Substitutions in a minibinder against a Barnesiella cyclic nucleotide-binding domain-containing protein

Target sequence: MNNYQIGAADFERLLSISKRVKFDKGEIIIEAEKVSDEIFLVESGLTRAYFWDAKGNEITEDFGVCGDFFASMFSYFKGEPAFLQYEAVTRMTLYSIRQTELEALCNESLTISNLFRTICLEQLYCLERKCKIFGKDDALNRYISLIKVRPQIVKEVPLKYIASYLGITQQSLSRLRASIKNL

Starting minibinder sequence: MTLKEKIKKAKKEVEDAIKKNAHTPEQEEKASKLRVLLGMAQHKDVPDENKKGILKAIKDTIASM

Every structure and every statement about binding here comes from prediction, and none has been measured.

What happens when the binder takes Glu49Lys and Gly53Gln, both in helix 3?

Result: The mutant ranks lower than the starting design, which remains the running best. Neither design can be placed reliably on the target, so contacts cannot explain the drop or assign it to either substitution.

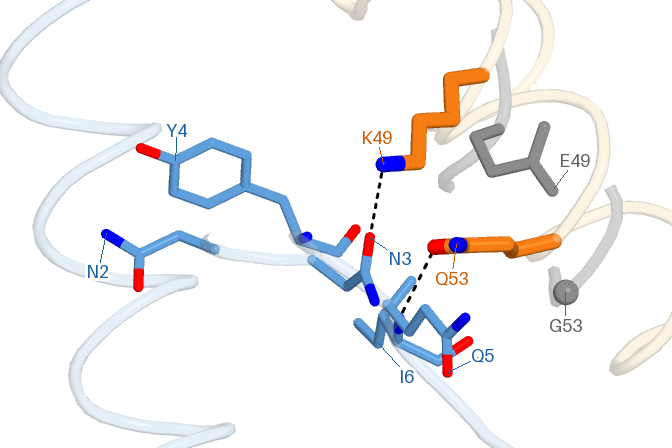
Gly53Gln and Glu49Lys near target Asn3, Tyr4, Gln5 and Ile6, with old side chains gray, new ones orange and target residues blue. Dashes in these pictures mark polar contacts in a single prediction; some don't hold up in repeat predictions, and the text doesn't count them.

How does Leu37Asn, in binder helix 2, compare with the start?

Result: It ranks lower and is dropped. A hydrophobic side chain becomes a polar amide that is less suited to a helix, but with both binding modes uncertain, the cause is unknown.

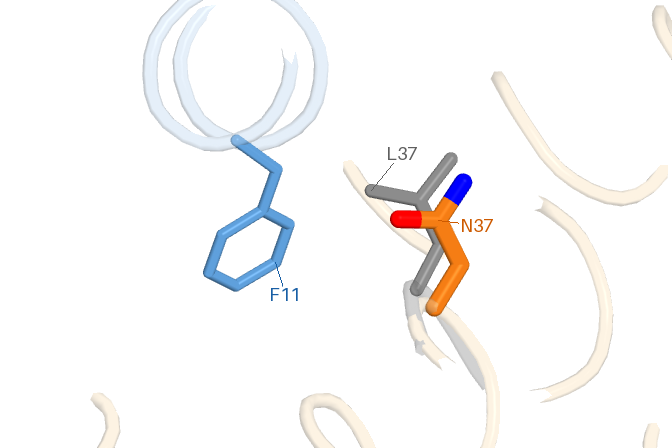
Leu37Asn beside target Phe11.

What does Lys44Tyr do in the loop after binder helix 2?

Result: It is predicted to stabilize the complex, and the mutant becomes the running best. A well-defined binding mode now appears, with Tyr44 lying against target Arg129, Val149 and Arg150 and hydrogen bonding to Arg129. Lysine would bring positive charge to these arginines, whereas tyrosine offers a neutral ring and a hydroxyl, which probably suits them better.

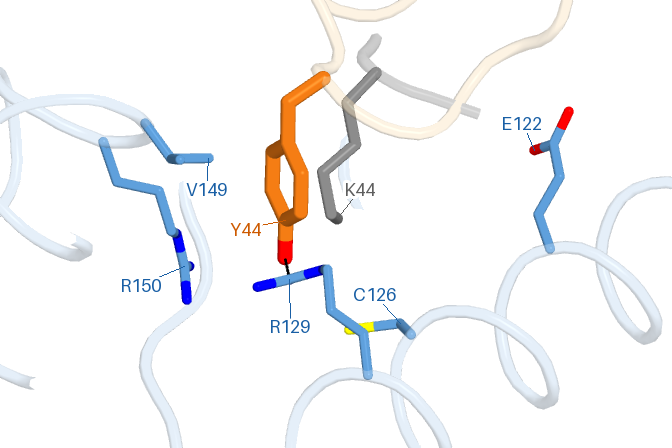
Lys44Tyr with target Arg129, Val149 and Arg150.

How does Asp45Phe fare in the same binder loop?

Result: The ranking is about level, so the running best stays. Asp45 touches target Tyr125 and Cys126 and forms a salt bridge with Arg129. Phe45 gives up the bridge, keeps the other contacts and reaches target Glu122 and Val149. The added nonpolar surface may roughly offset the lost charge pair.

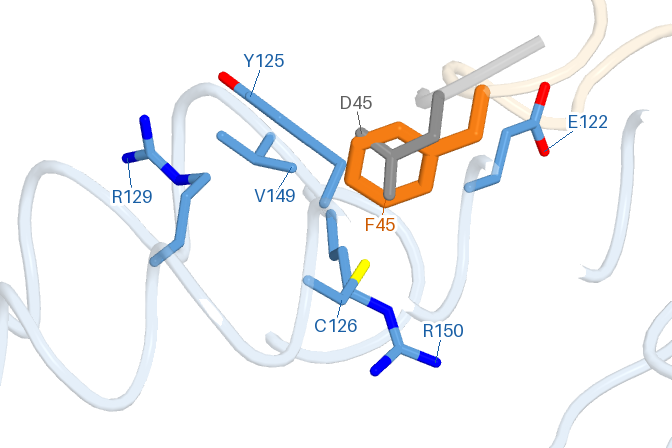
Asp45Phe with target Glu122, Tyr125, Cys126, Arg129 and Val149.

What about Leu37Ile in binder helix 2 together with Asp45Asn in the loop?

Result: The pair leaves the ranking essentially unchanged and is not kept. Ile37 meets target Phe11 just as leucine does. Asn45 loses the salt bridge and only grazes target Glu122, Gln123 and Cys126, while other binder contacts rearrange. The bridge again looks dispensable, although the two substitutions could mask each other.

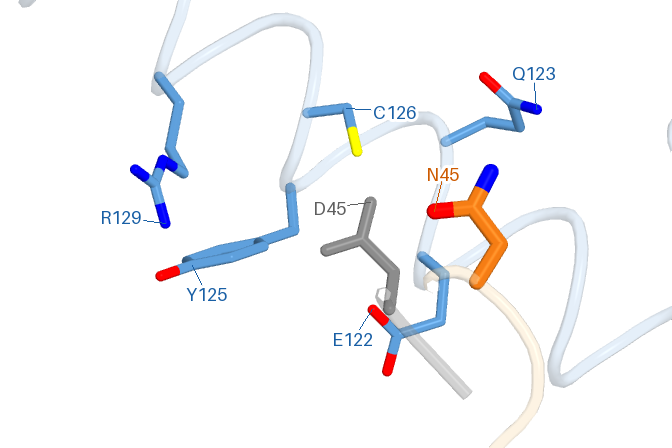
Asp45Asn with target Glu122, Gln123, Cys126 and Arg129.

What follows from Met40Ile in binder helix 2?

Result: This substitution is predicted to destabilize the complex and is discarded. Met40 rests against target Gly67, while Ile40 meets Phe11, Leu41 and Phe69. The binder shifts, however, and its Lys33 and Val36 lose target Phe11. Flexible methionine may fit where a branched side chain forces its neighbours to move.

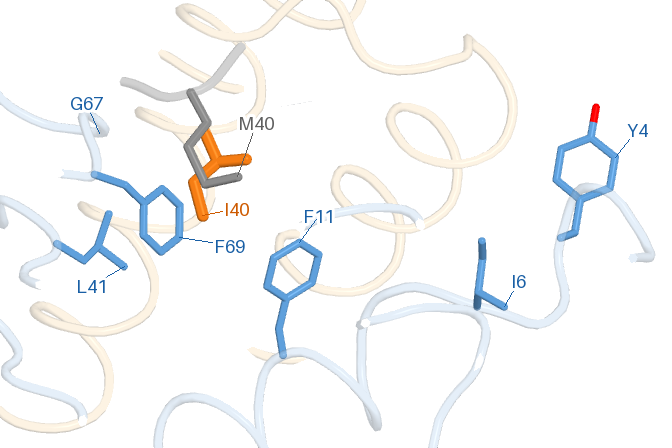
Met40Ile with target Phe11, Leu41, Gly67 and Phe69.

How does the binder respond to Met40Thr in helix 2 combined with Tyr44His in the loop?

Result: The mutant ranks far lower, leaving the running best in place. Its position on the target is no longer reliable. Threonine branches close to the backbone, like isoleucine, and histidine has less surface than tyrosine to lay against target Arg129, Val149 and Arg150. Either change, or both, could be responsible.

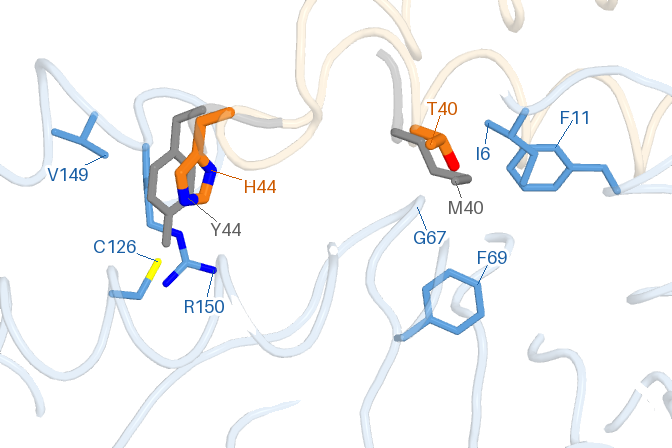
Tyr44His and Met40Thr with target Phe11, Gly67, Val149 and Arg150.

What is the effect of Val36Ile in binder helix 2?

Result: The mutant ranks higher and takes over as the running best, with Tyr44 retained. Ile36 touches the same target residues as valine: Phe11, Leu41, Glu43 and Tyr95. Nearby, binder Ser32 gains contact with target Glu43 and Tyr95, and binder Met40 with target Phe69. The extra carbon probably fills this largely hydrophobic site more snugly while preserving valine's branching.

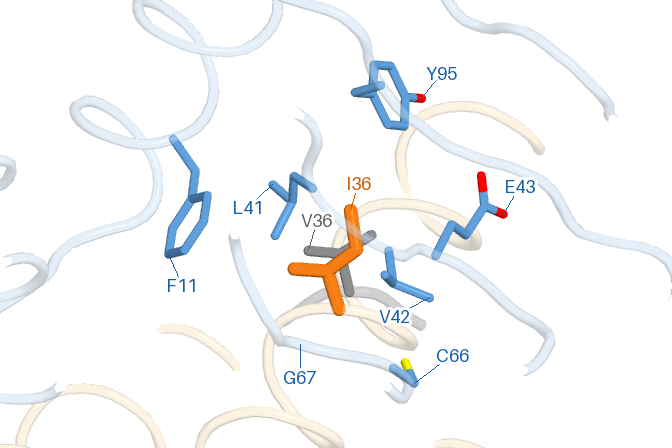
Val36Ile with target Phe11, Leu41, Glu43 and Tyr95.

Where does Tyr44Pro, in the binder loop, place the design?

Result: It ranks much lower and is not carried forward. In the running best, Tyr44 lies against target Arg129 and Val149. Pro44 touches Val149 and Arg150 but misses Arg129, and the contacts just gained with target Tyr95 and Phe69 disappear. Proline removes the aromatic ring and constrains the backbone, which may alter how the whole binder sits.

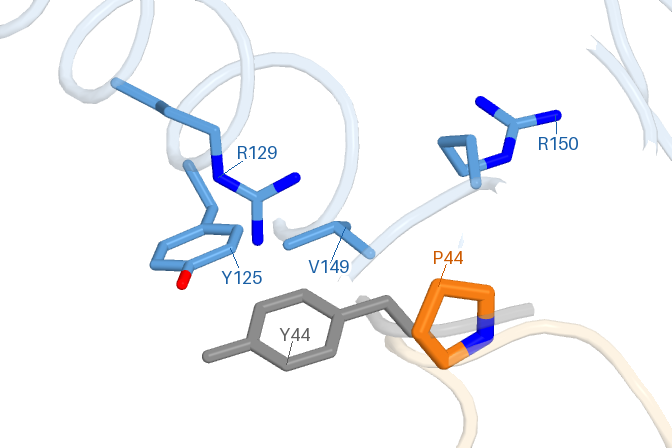
Tyr44Pro with target Arg129, Val149 and Arg150.

What comes of Arg35Tyr in binder helix 2?

Result: It is predicted to destabilize the complex greatly, so arginine stays. Arg35 forms a salt bridge with target Glu43, despite lying near the similarly charged target Arg20. Tyr35 merely brushes Glu43 and Cys66. The charge pair appears to be worth more than any relief from repulsion.

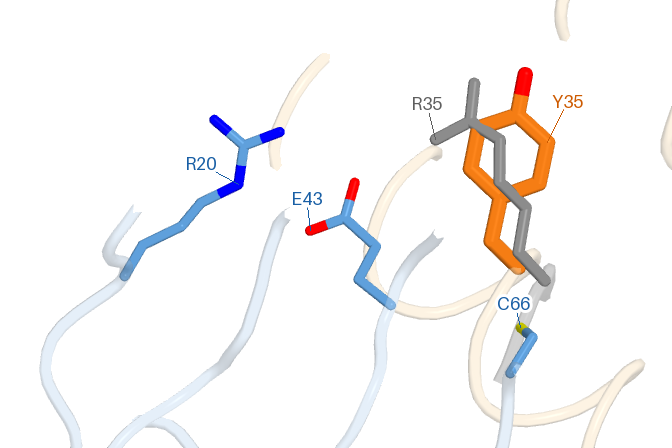
Arg35Tyr with target Arg20, Glu43 and Cys66.

How do Ile36Gln in binder helix 2 and Pro47Arg in the loop perform together?

Result: The double mutant ranks far lower and is set aside. Ile36 had met target Phe11, Leu41, Glu43 and Tyr95, and Pro47 target Glu122, but now no dependable binding mode is found. A polar amide in the hydrophobic site is a plausible cause, though the effect of Arg47 cannot be separated from it.

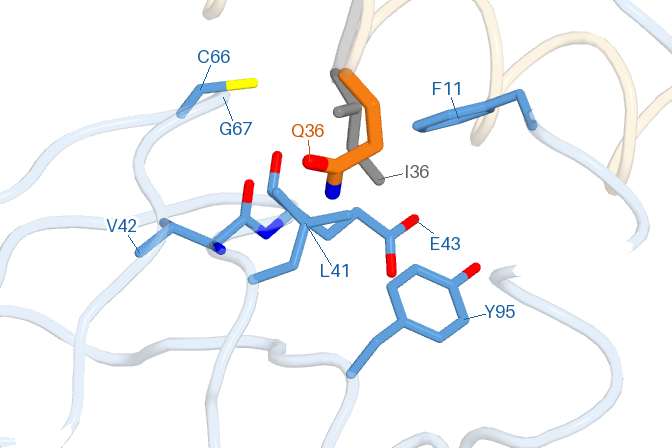
Ile36Gln with target Phe11, Leu41, Glu43 and Tyr95.

And what does Ile36Leu do on its own in the binder?

Result: A large destabilization of the complex is predicted, and Ile36 is retained. The model can no longer place the binder with confidence. Leucine matches isoleucine in size and is similarly hydrophobic, but it branches one carbon farther from the backbone. Since valine also supports a defined complex, this site seems to select for shape.

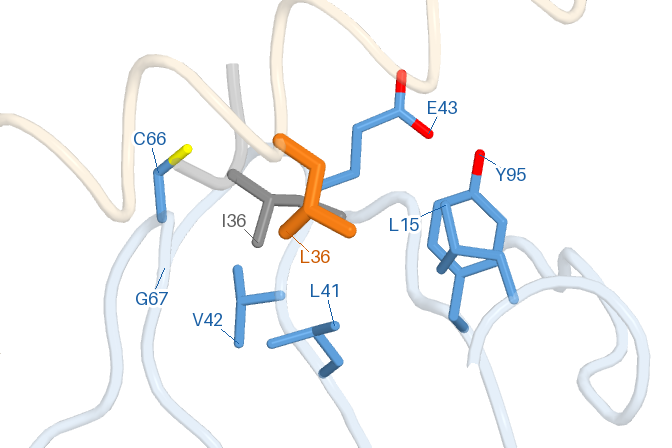
Ile36Leu with target Leu41, Glu43 and Tyr95.

How does Pro47Thr in the binder loop compare?

Result: It ranks about the same, and the running best is unchanged. Pro47 rests against target Glu122, which Thr47 only skims. That contact probably contributes little.

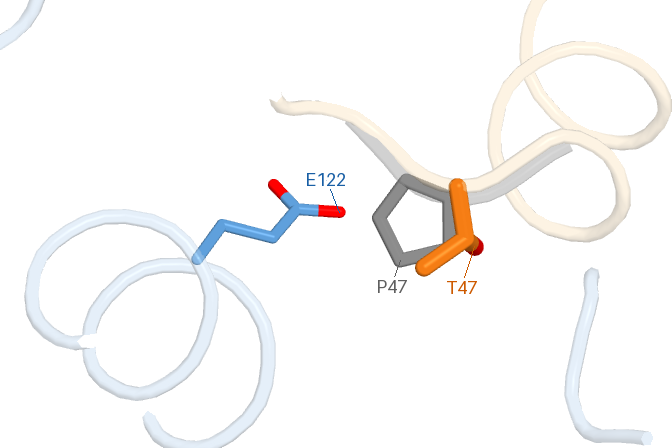
Pro47Thr beside target Glu122.

What happens with Lys33Met in binder helix 2 plus Gly53Ser in helix 3?

Result: Together they are predicted to stabilize the complex, and both join the running best. Lys33 touched target Phe11 and formed a salt bridge with Glu12. Met33 stays against both and adds Ala8 and Leu15, a nonpolar helix face that suits methionine, while binder Lys30 takes over the bridge. Gly53 hardly reached target Ile6, whereas Ser53 hydrogen bonds to its backbone and touches Gln5. Either substitution could account for the gain.

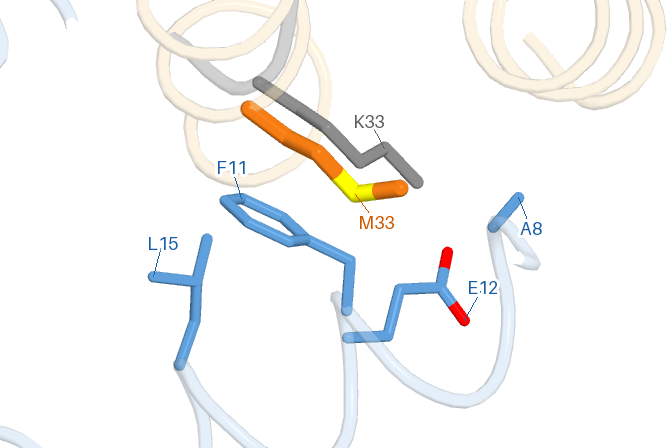
Lys33Met with target Ala8, Phe11, Glu12 and Leu15.

What does Glu29Leu in binder helix 2 do when paired with Asp45Phe in the loop?

Result: This mutant ranks higher and becomes the running best. Glu29 had no persistent target contact, but Leu29 settles against Leu15, Ser16 and Tyr95, extending the hydrophobic interface. Phe45 again gives up the bridge to target Arg129 and lies against Glu122, Tyr125 and Cys126. Binder Lys30 also loses its bridge. Asp45Phe alone was neutral earlier, which points toward Leu29, but the background has changed and the credit remains uncertain.

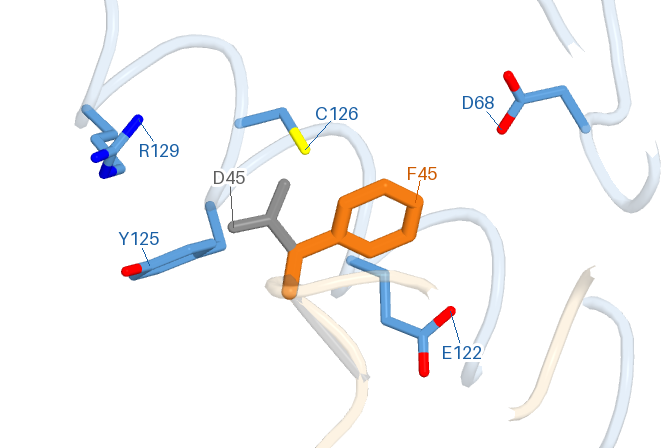
Asp45Phe with target Glu122, Tyr125, Cys126 and Arg129.

How does the binder fare with Ser32Arg in helix 2 and Ile54Leu in helix 3?

Result: The pair ranks much lower, and neither is adopted. Ser32 hydrogen bonds to target Glu43 and Tyr95. Arg32 still touches Glu43, but loses both bonds and presses its positive charge against target Arg20, while binder Leu29 loses target Tyr95. Leu54 makes firmer contact with target Ile6 than isoleucine did. Bulk and repulsion at position 32 are the likelier cause, although neither substitution is tested alone.

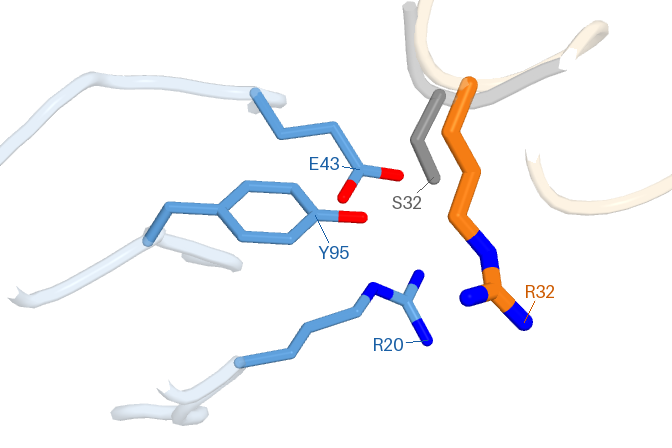
Ser32Arg with target Arg20, Glu43 and Tyr95.

The best design overall carries Glu29Leu, Lys33Met, Val36Ile, Lys44Tyr, Asp45Phe and Gly53Ser. It ranks far higher than the start and has a confidently predicted interface.

Final sequence: MTLKEKIKKAKKEVEDAIKKNAHTPEQELKASMLRILLGMAQHYFVPDENKKSILKAIKDTIASM

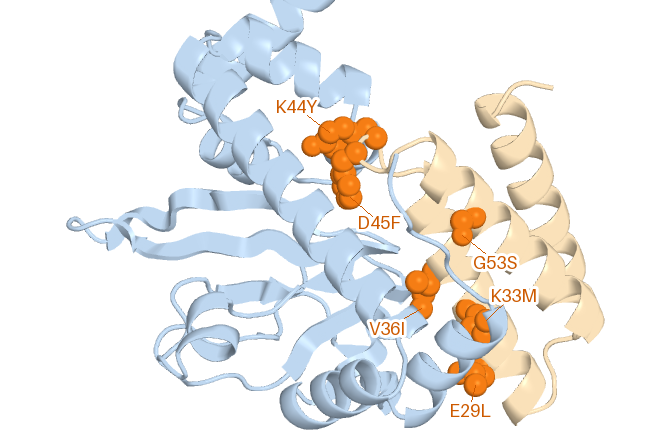
The whole final complex, with the target pale blue, the binder pale orange and side chains that differ from the start as orange spheres.

The predictions favor a hydrophobic face on binder helix 2, formed by Leu29, Met33, Ile36, Leu37 and Met40, covering the target surface around Phe11, Leu15, Leu41 and Tyr95. Shape matters within it, with isoleucine preferred at 36 and flexible methionine at 40. Alongside, they favor a small hydrogen-bonding residue at binder position 32 and a positive one at 35, both engaging target Glu43.

In the binder loop, the predictions favor tyrosine at 44 against target Arg129, Val149 and Arg150, while positions 45 and 47 are more forgiving. In helix 3, Ser53 supplies a hydrogen bond to the target backbone at Ile6, though its own contribution is untested.

The substitutions to avoid, on these predictions, are leucine at binder position 36, isoleucine at 40, asparagine at 37, tyrosine at 35, and proline or a return to lysine at 44. Glutamine at 36, threonine at 40, histidine at 44 and arginine at 32 are also suspect, but are seen only in double mutants.